Editing a minibinder against an archaeal GIY-YIG nuclease

The site posed a problem of mixed chemistry: a binder had to cover the hydrophobic side chains of a helix and a neighbouring loop while accommodating charged groups and exposed backbone. The target was a GIY-YIG nuclease family protein from a Candidatus Aenigmatarchaeota archaeon. All structures and binding outcomes here were computed, and none was measured.

Target sequence: MNGVYVLVIKLNSDKSFIVGSLGKLEFRKGFYCYVGSAIGNITIENRCKRHLMKNKKMKWHIDYLRKEAEIVGIVAIPSKKKIECKVARKILKKADSFILKFGSSDCNCNSHLFYFKNRKSLSKLSPIFSKGIQIFSKAL

Starting 68-residue minibinder: MKPVDFARLKKSLREEIEKKIRENNKSEFEFLVEYKGRIFKVKVDKVDGYYIILVFVPSPLPEDFEPV

This is the structural model for those sequences.
Amino acid sequence: MNGVYVLVIKLNSDKSFIVGSLGKLEFRKGFYCYVGSAIGNITIENRCKRHLMKNKKMKWHIDYLRKEAEIVGIVAIPSKKKIECKVARKILKKADSFILKFGSSDCNCNSHLFYFKNRKSLSKLSPIFSKGIQIFSKAL
Amino acid sequence: MKPVDFARLKKSLREEIEKKIRENNKSEFEFLVEYKGRIFKVKVDKVDGYYIILVFVPSPLPEDFEPV
């Protein structure tokens, strides 16, 4: 299916590492939400499959964070329209902070990576997530 | 067909789907499941011990048939 997806990512400790052309960035312990899209011949499920893989050729800013952190959820928002920036702006209004220019080379948004200090803060996204489809499982 | 949350399906349907996933050794597959006279399509990706599970239901849904 085509549309927008949100990766929910948990970082278990404060870390610093290089993120491609953004250079060395500092990440606080907590939760991060990454907003991505799958349009045309690209499906949400295939794009998210790649994000789950730790061992891959580094291509995007999110790949550097993925190496250091755990994906704990994936929410799909199916759409034929380009709603990535709209979703990112809605998440920004609820976030504790964001990582400037992270993953935003393809749009006019300030960022596609948003920080939430704890689960209580992350729960502010429940209205957005409840309209989506949870497509991720760690165990059966 | 309309996608639905796997985790919100009725327990008996969810458990049947989980069994079929565990029995399949492929990393990418799909199958059909009949539930209350309707055919559900399930698409699965197994990646590094994690799962992407998509469940598609007929659209429109009958009024007496809702996932829980």

In the starting model, the binder's third strand paired with the target's backbone at I135 and S137, while its first and second strands faced the target helix carrying K49. Each mutant was built on the current lead, initially this design, and compared with it. Edits always refer to binder residues.

The first mutant, D5W with I52Y, scored far below the current lead and had no reliable docked model. Binder D5, in the N-terminal loop, had hydrogen-bonded to the backbone of target Q134, and third-strand I52 had nestled among target C48, K49, L52 and I135. Either aromatic replacement may have been too bulky.

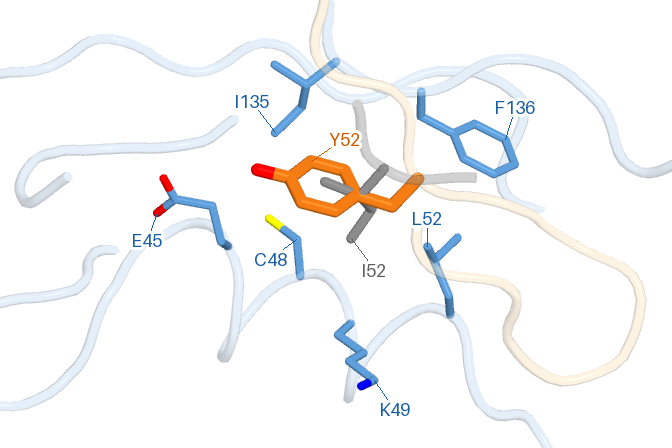
I52Y beside target C48, K49, L52 and I135, with the old side chain gray, the new one orange and target residues blue. The close-ups each come from a single predicted structure, whose polar contacts are dashed; the text goes by what most predictions agree on, which may be fewer bonds.

With D5N and L54H, predicted affinity decreased sharply, and the model could not place the binder with confidence. Binder L54, on the third strand, had rested against target M1, E45 and I135. A polar imidazole may suit that largely greasy patch poorly, although the loss of D5's charge could also have mattered.

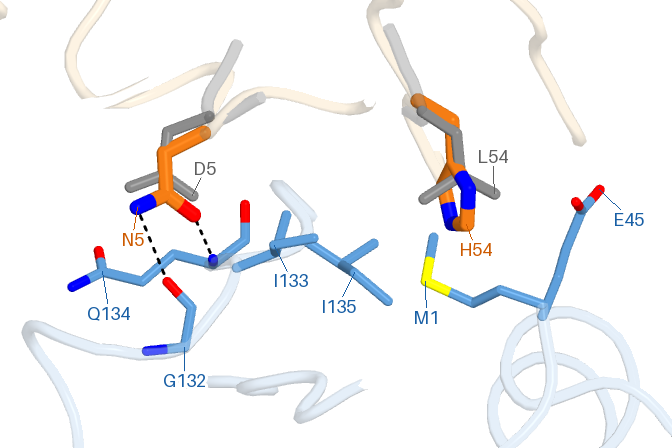
D5N and L54H near target M1, E45, Q134 and I135.

The combination of D5V and D45K was much less likely to bind, by the model, and again gave no dependable complex. Binder D45, on the second strand, had formed a salt bridge with target K49. Lysine would set like charges together there, while valine offered no side-chain hydrogen bonding in the loop.

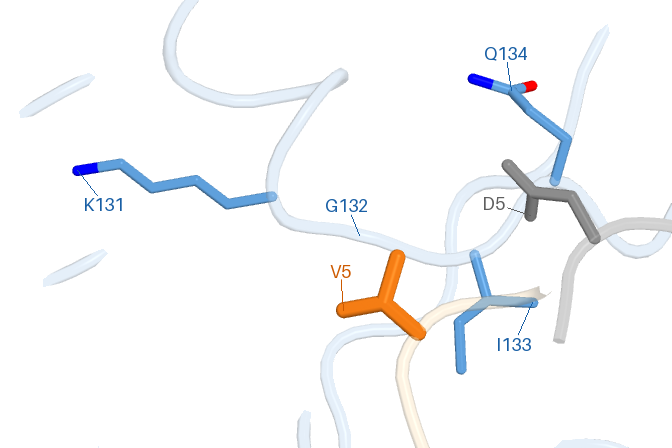
D5V, laid onto the earlier design's pose, near target I133 and Q134.

P3E together with Y51L came out behind in the prediction. In the binder's N-terminal loop, glutamate kept proline's contact with target M1 but lost I133, plausibly a poor trade of hydrophobic surface for charge. On the third strand, leucine preserved tyrosine's contacts with target S137 and L140 and added A139. New hydrogen bonds from binder R8 and G49 did not rescue the pair.

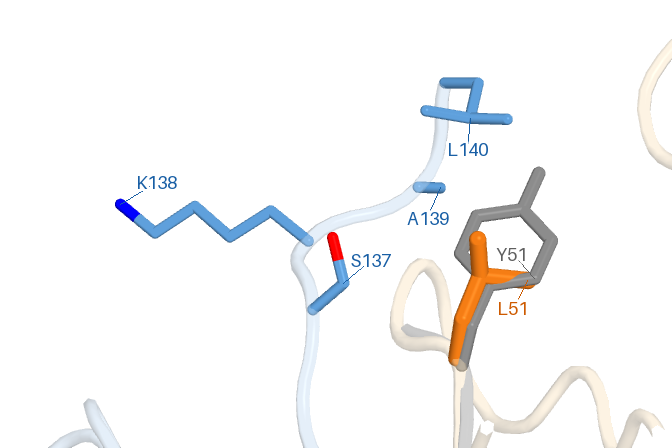
Y51L alongside target S137, A139 and L140.

The edits E28L and Y50S were predicted to be deleterious. Replacing E28, on the binder's first strand, removed a salt bridge to target K49. On the third strand, Y50 had covered target L52, F136 and K138, whereas the small, polar serine reached only F136. Either loss could have accounted for the decline.

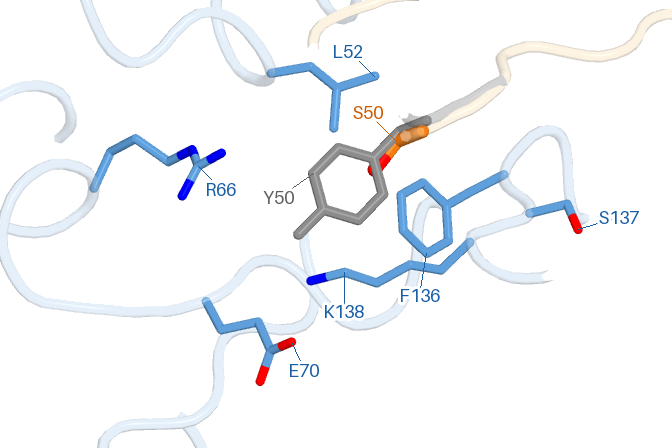
Y50S facing target L52, F136 and K138.

When P3I was paired with I52A, the mutant scored far below the current lead, and its placement was uncertain. Alanine probably left a hollow where binder I52 had filled the space between the target's helix and I135. Losing the rigidity of binder P3 may have contributed too.

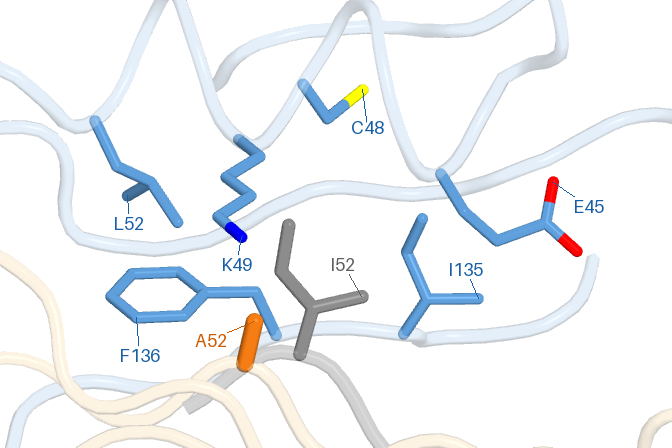
I52A among target C48, K49, L52 and I135.

D45Y and P62E brought a large increase in predicted affinity, and this mutant became the current lead. Binder Y45 gave up the salt bridge but lay against both E45 and K49 of the target, and binder Y51 gained contact with target A139. An aromatic ring can cover the aliphatic stems of charged residues, which may have been worth more than an exposed ion pair. Binder loop position 62 had no lasting target contact before or after, so tyrosine was the likelier cause, though it was not tested alone.

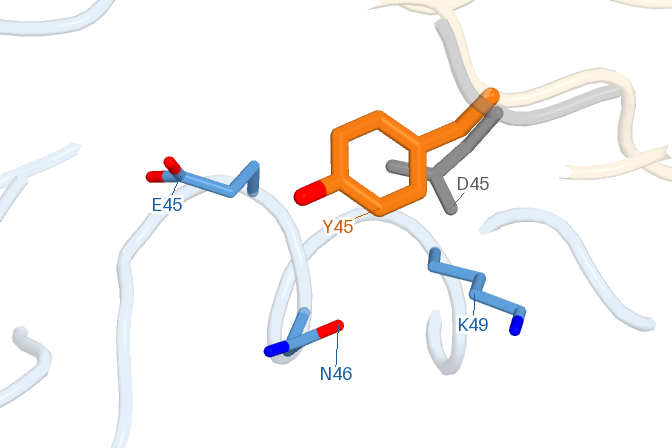
D45Y next to target E45, N46 and K49.

The mutant bearing F6L and I21Y was less likely to bind, by the model. Binder I21, in the first helix, had leaned on target L140, but tyrosine merely grazed S137. Binder E18 and Y51 also lost L140, suggesting that the larger ring disturbed a shared hydrophobic contact. The loop edit F6L removed only a faint contact with target Q134.

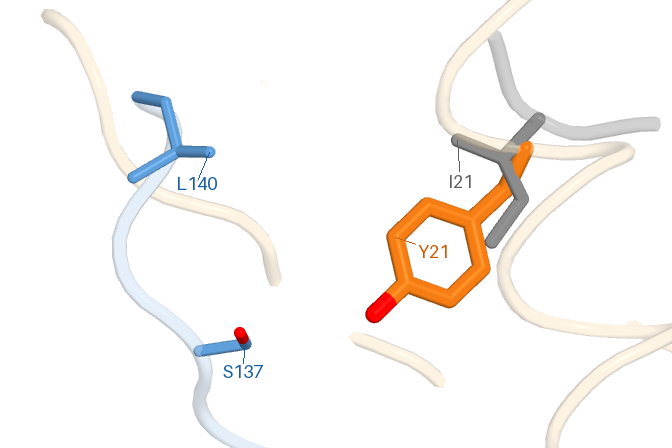
I21Y in the vicinity of target S137 and L140.

R8H with Y45R fell far behind in the prediction. Binder loop position 8 had no persistent target contact in either form. Arginine at 45 still lay against target E45 and K49 and added a hydrogen bond to N46, but binder E28 lost its salt bridge. As with the earlier lysine, a positive charge beside target K49 may have been unfavorable.

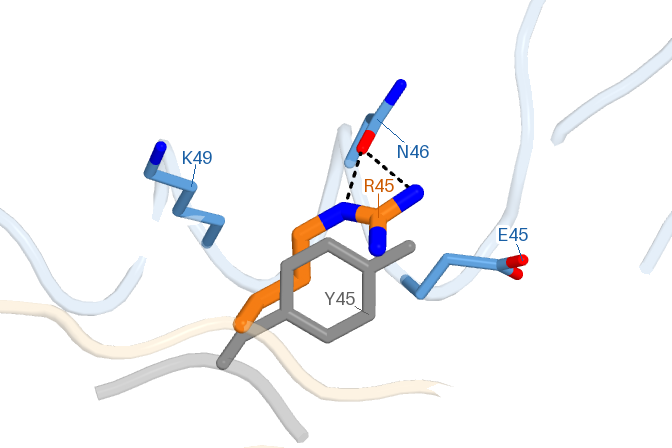
Y45R beside target E45, N46 and K49.

Predicted affinity dropped steeply with V47A and Y51H. On the binder's second strand, V47 had touched target K49, L52 and M53, while alanine retained only L52. Histidine at 51 kept the backbone hydrogen bond to target S137 but no longer reached L140. Binder I21 and E28 lost their contacts as well, so the smaller side chains seemed to loosen the wider interface.

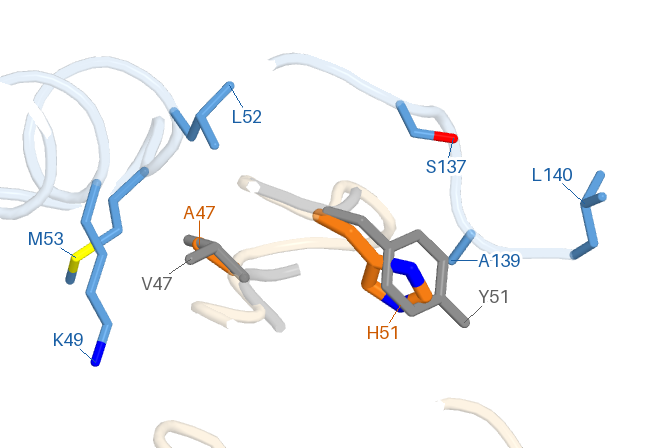
V47A and Y51H with target K49, L52, M53, S137 and L140.

D5R combined with R8I was predicted to be strongly deleterious. Binder R5 left target Q134, settling against I133 and hydrogen-bonding to the backbone of F129 and G132, while position 8 still made no stable contact. The new bonds might have looked like a gain, and the contacts did not explain the decline.

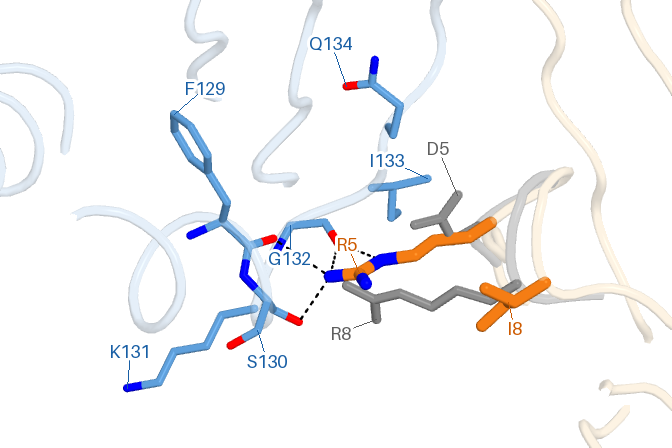
D5R and R8I near target F129, G132, I133 and Q134.

The pair E18R and Y50L scored above the current lead and replaced it. Binder R18, in the first helix, touched target L140 as glutamate had, and L50 kept tyrosine's partners, target L52, F136 and K138. The contacts thus offered no clear explanation. Leucine may have fitted more snugly, or arginine may have favored the carboxylate at the end of the modelled target chain.

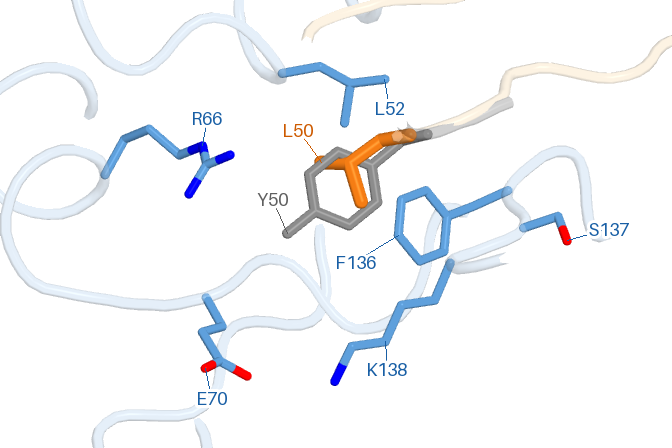
Y50L against target L52, F136 and K138.

Introducing R22Y and E28Y decreased predicted affinity. Position 22, in the binder's first helix, only brushed target L140 with either side chain. Tyrosine at 28 gave up the salt bridge to target K49 and found no steady replacement, which was the more evident loss.

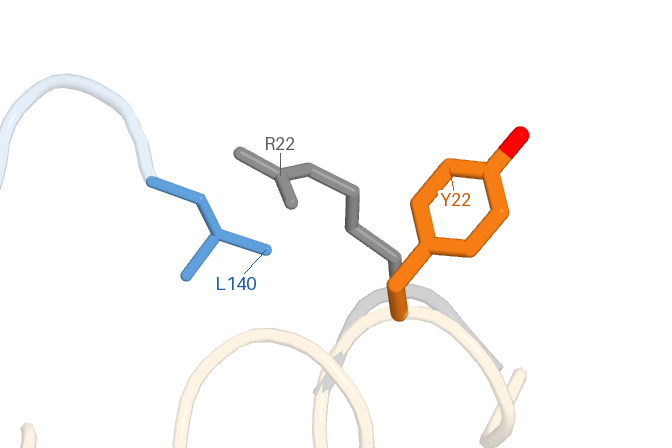
R22Y close to target L140.

R18A and I53T made the binder far less likely to bind, by the model. Alanine at 18 no longer reached target L140, and third-strand T53 kept isoleucine's backbone hydrogen bond to target I135. Nearby, binder I21 lost target L140, binder L50 lost target K138, and binder Y51 lost its bond to target S137. That end of the interface appeared to peel away, though either edit could have been responsible.

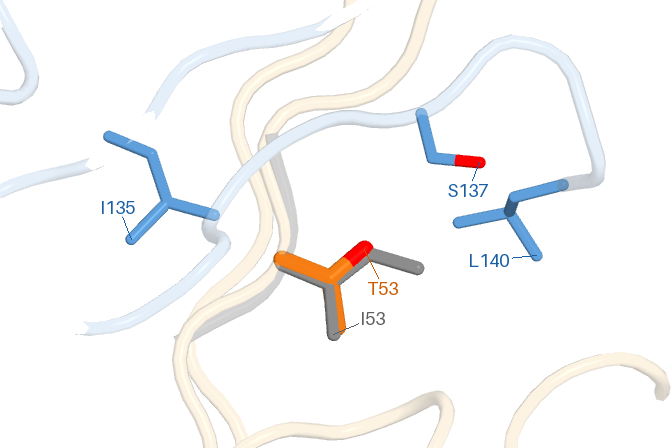
I53T with target I135, S137 and L140.

The mutant carrying V4T and E28S came out behind in the prediction. Binder loop position 4 stayed in marginal contact with target I133, while serine at 28 could not pair with target K49. Hydrophobic, aromatic and small polar replacements for E28 had now all accompanied declines, pointing to the value of its charge.

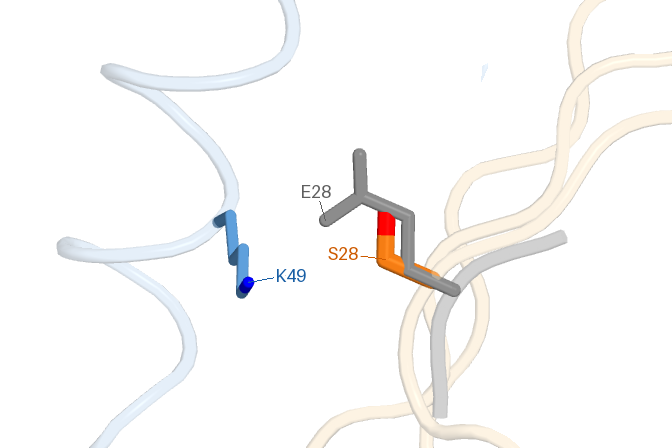
E28S opposite target K49.

L50A with Y51M scored well below the current lead, by a large margin. Binder A50 still touched target L52 and F136 but fell short of K138. Methionine at 51 lost the backbone hydrogen bond to target S137 and only skimmed the loop, and binder I21 lost target L140. Together, the edits probably weakened the packing that held the strand in place.

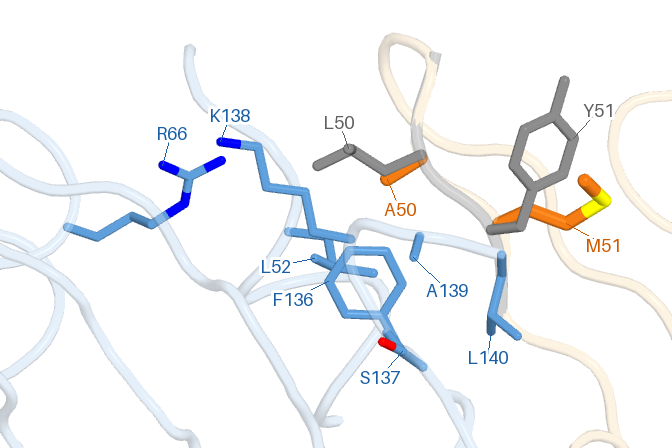
L50A and Y51M facing target L52, F136, S137, K138 and L140.

V47G and I53V were predicted to be deleterious. Binder V53 preserved the backbone bond to target I135, but glycine at 47 hardly met target L52 and M53. Binder D48 picked up target M53 and the backbone of K54, while binder Y51 and I52 lost target A139 and K49, respectively. Glycine may have cost both hydrophobic coverage and strand stiffness.

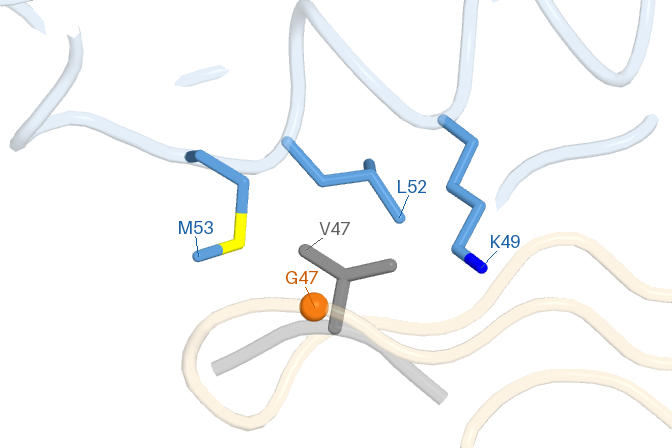
V47G near target K49, L52 and M53.

With D5H and I52L, predicted affinity decreased. Binder H5 kept the hydrogen bond to target Q134 but lost I133. Leucine at 52 retained most of isoleucine's partners but missed target I74, hinting that the pocket distinguished even between isomers, although the loop edit could have shared the blame.

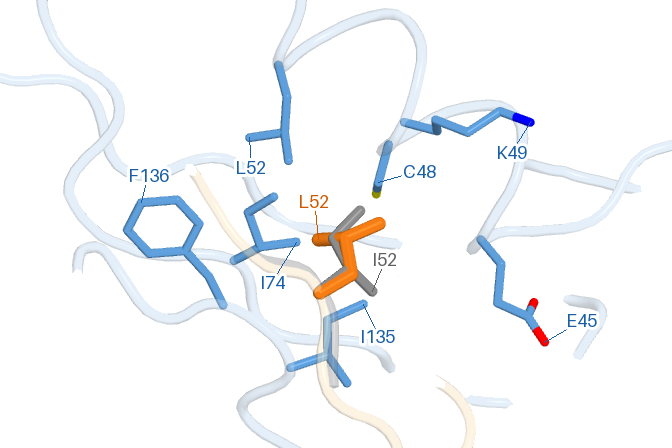
I52L surrounded by target C48, K49, L52, I74 and I135.

The best design overall carried D45Y, P62E, E18R and Y50L. It came out far ahead of the start in the prediction, with a confidently modelled interface.

Final sequence: MKPVDFARLKKSLREEIRKKIRENNKSEFEFLVEYKGRIFKVKVYKVDGLYIILVFVPSPLEEDFEPV

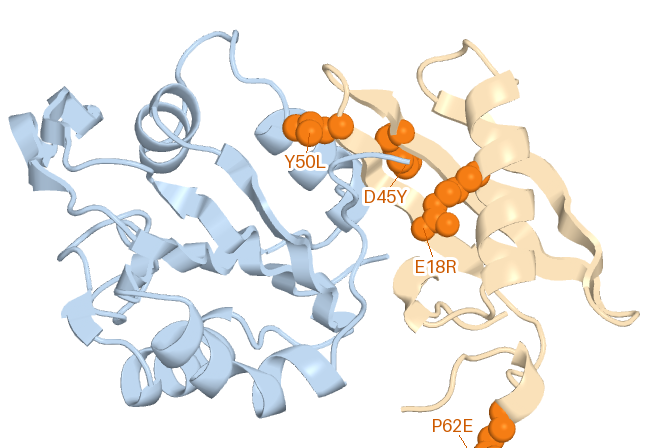
The final complex, with the target pale blue, the binder pale orange and side chains that differ from the start as orange spheres.

For this target, the predictions favored a binder strand paired through Y51 and I53 with the backbone of target S137 and I135, and lined with hydrophobic side chains. That meant isoleucine at binder position 52 for the central pocket, leucine at 54 against target M1 and I135, and leucine at 50 with valine at 47 around target L52. Near target K49, they favored an acidic side chain at binder position 28 and an aromatic one at 45. Binder R18, I21 and Y51 gathered around target L140, while binder P3 and D5 held the region of target I133 and Q134.

The predictions disfavored positive charge at binder position 45, shrinking positions 47, 50 or 52 to very small side chains, and every replacement tried for D5, E28, Y51 or I52. Extra hydrogen bonds were no guarantee of higher predicted affinity. Because all edits came in pairs, these preferences for individual positions remained inferences.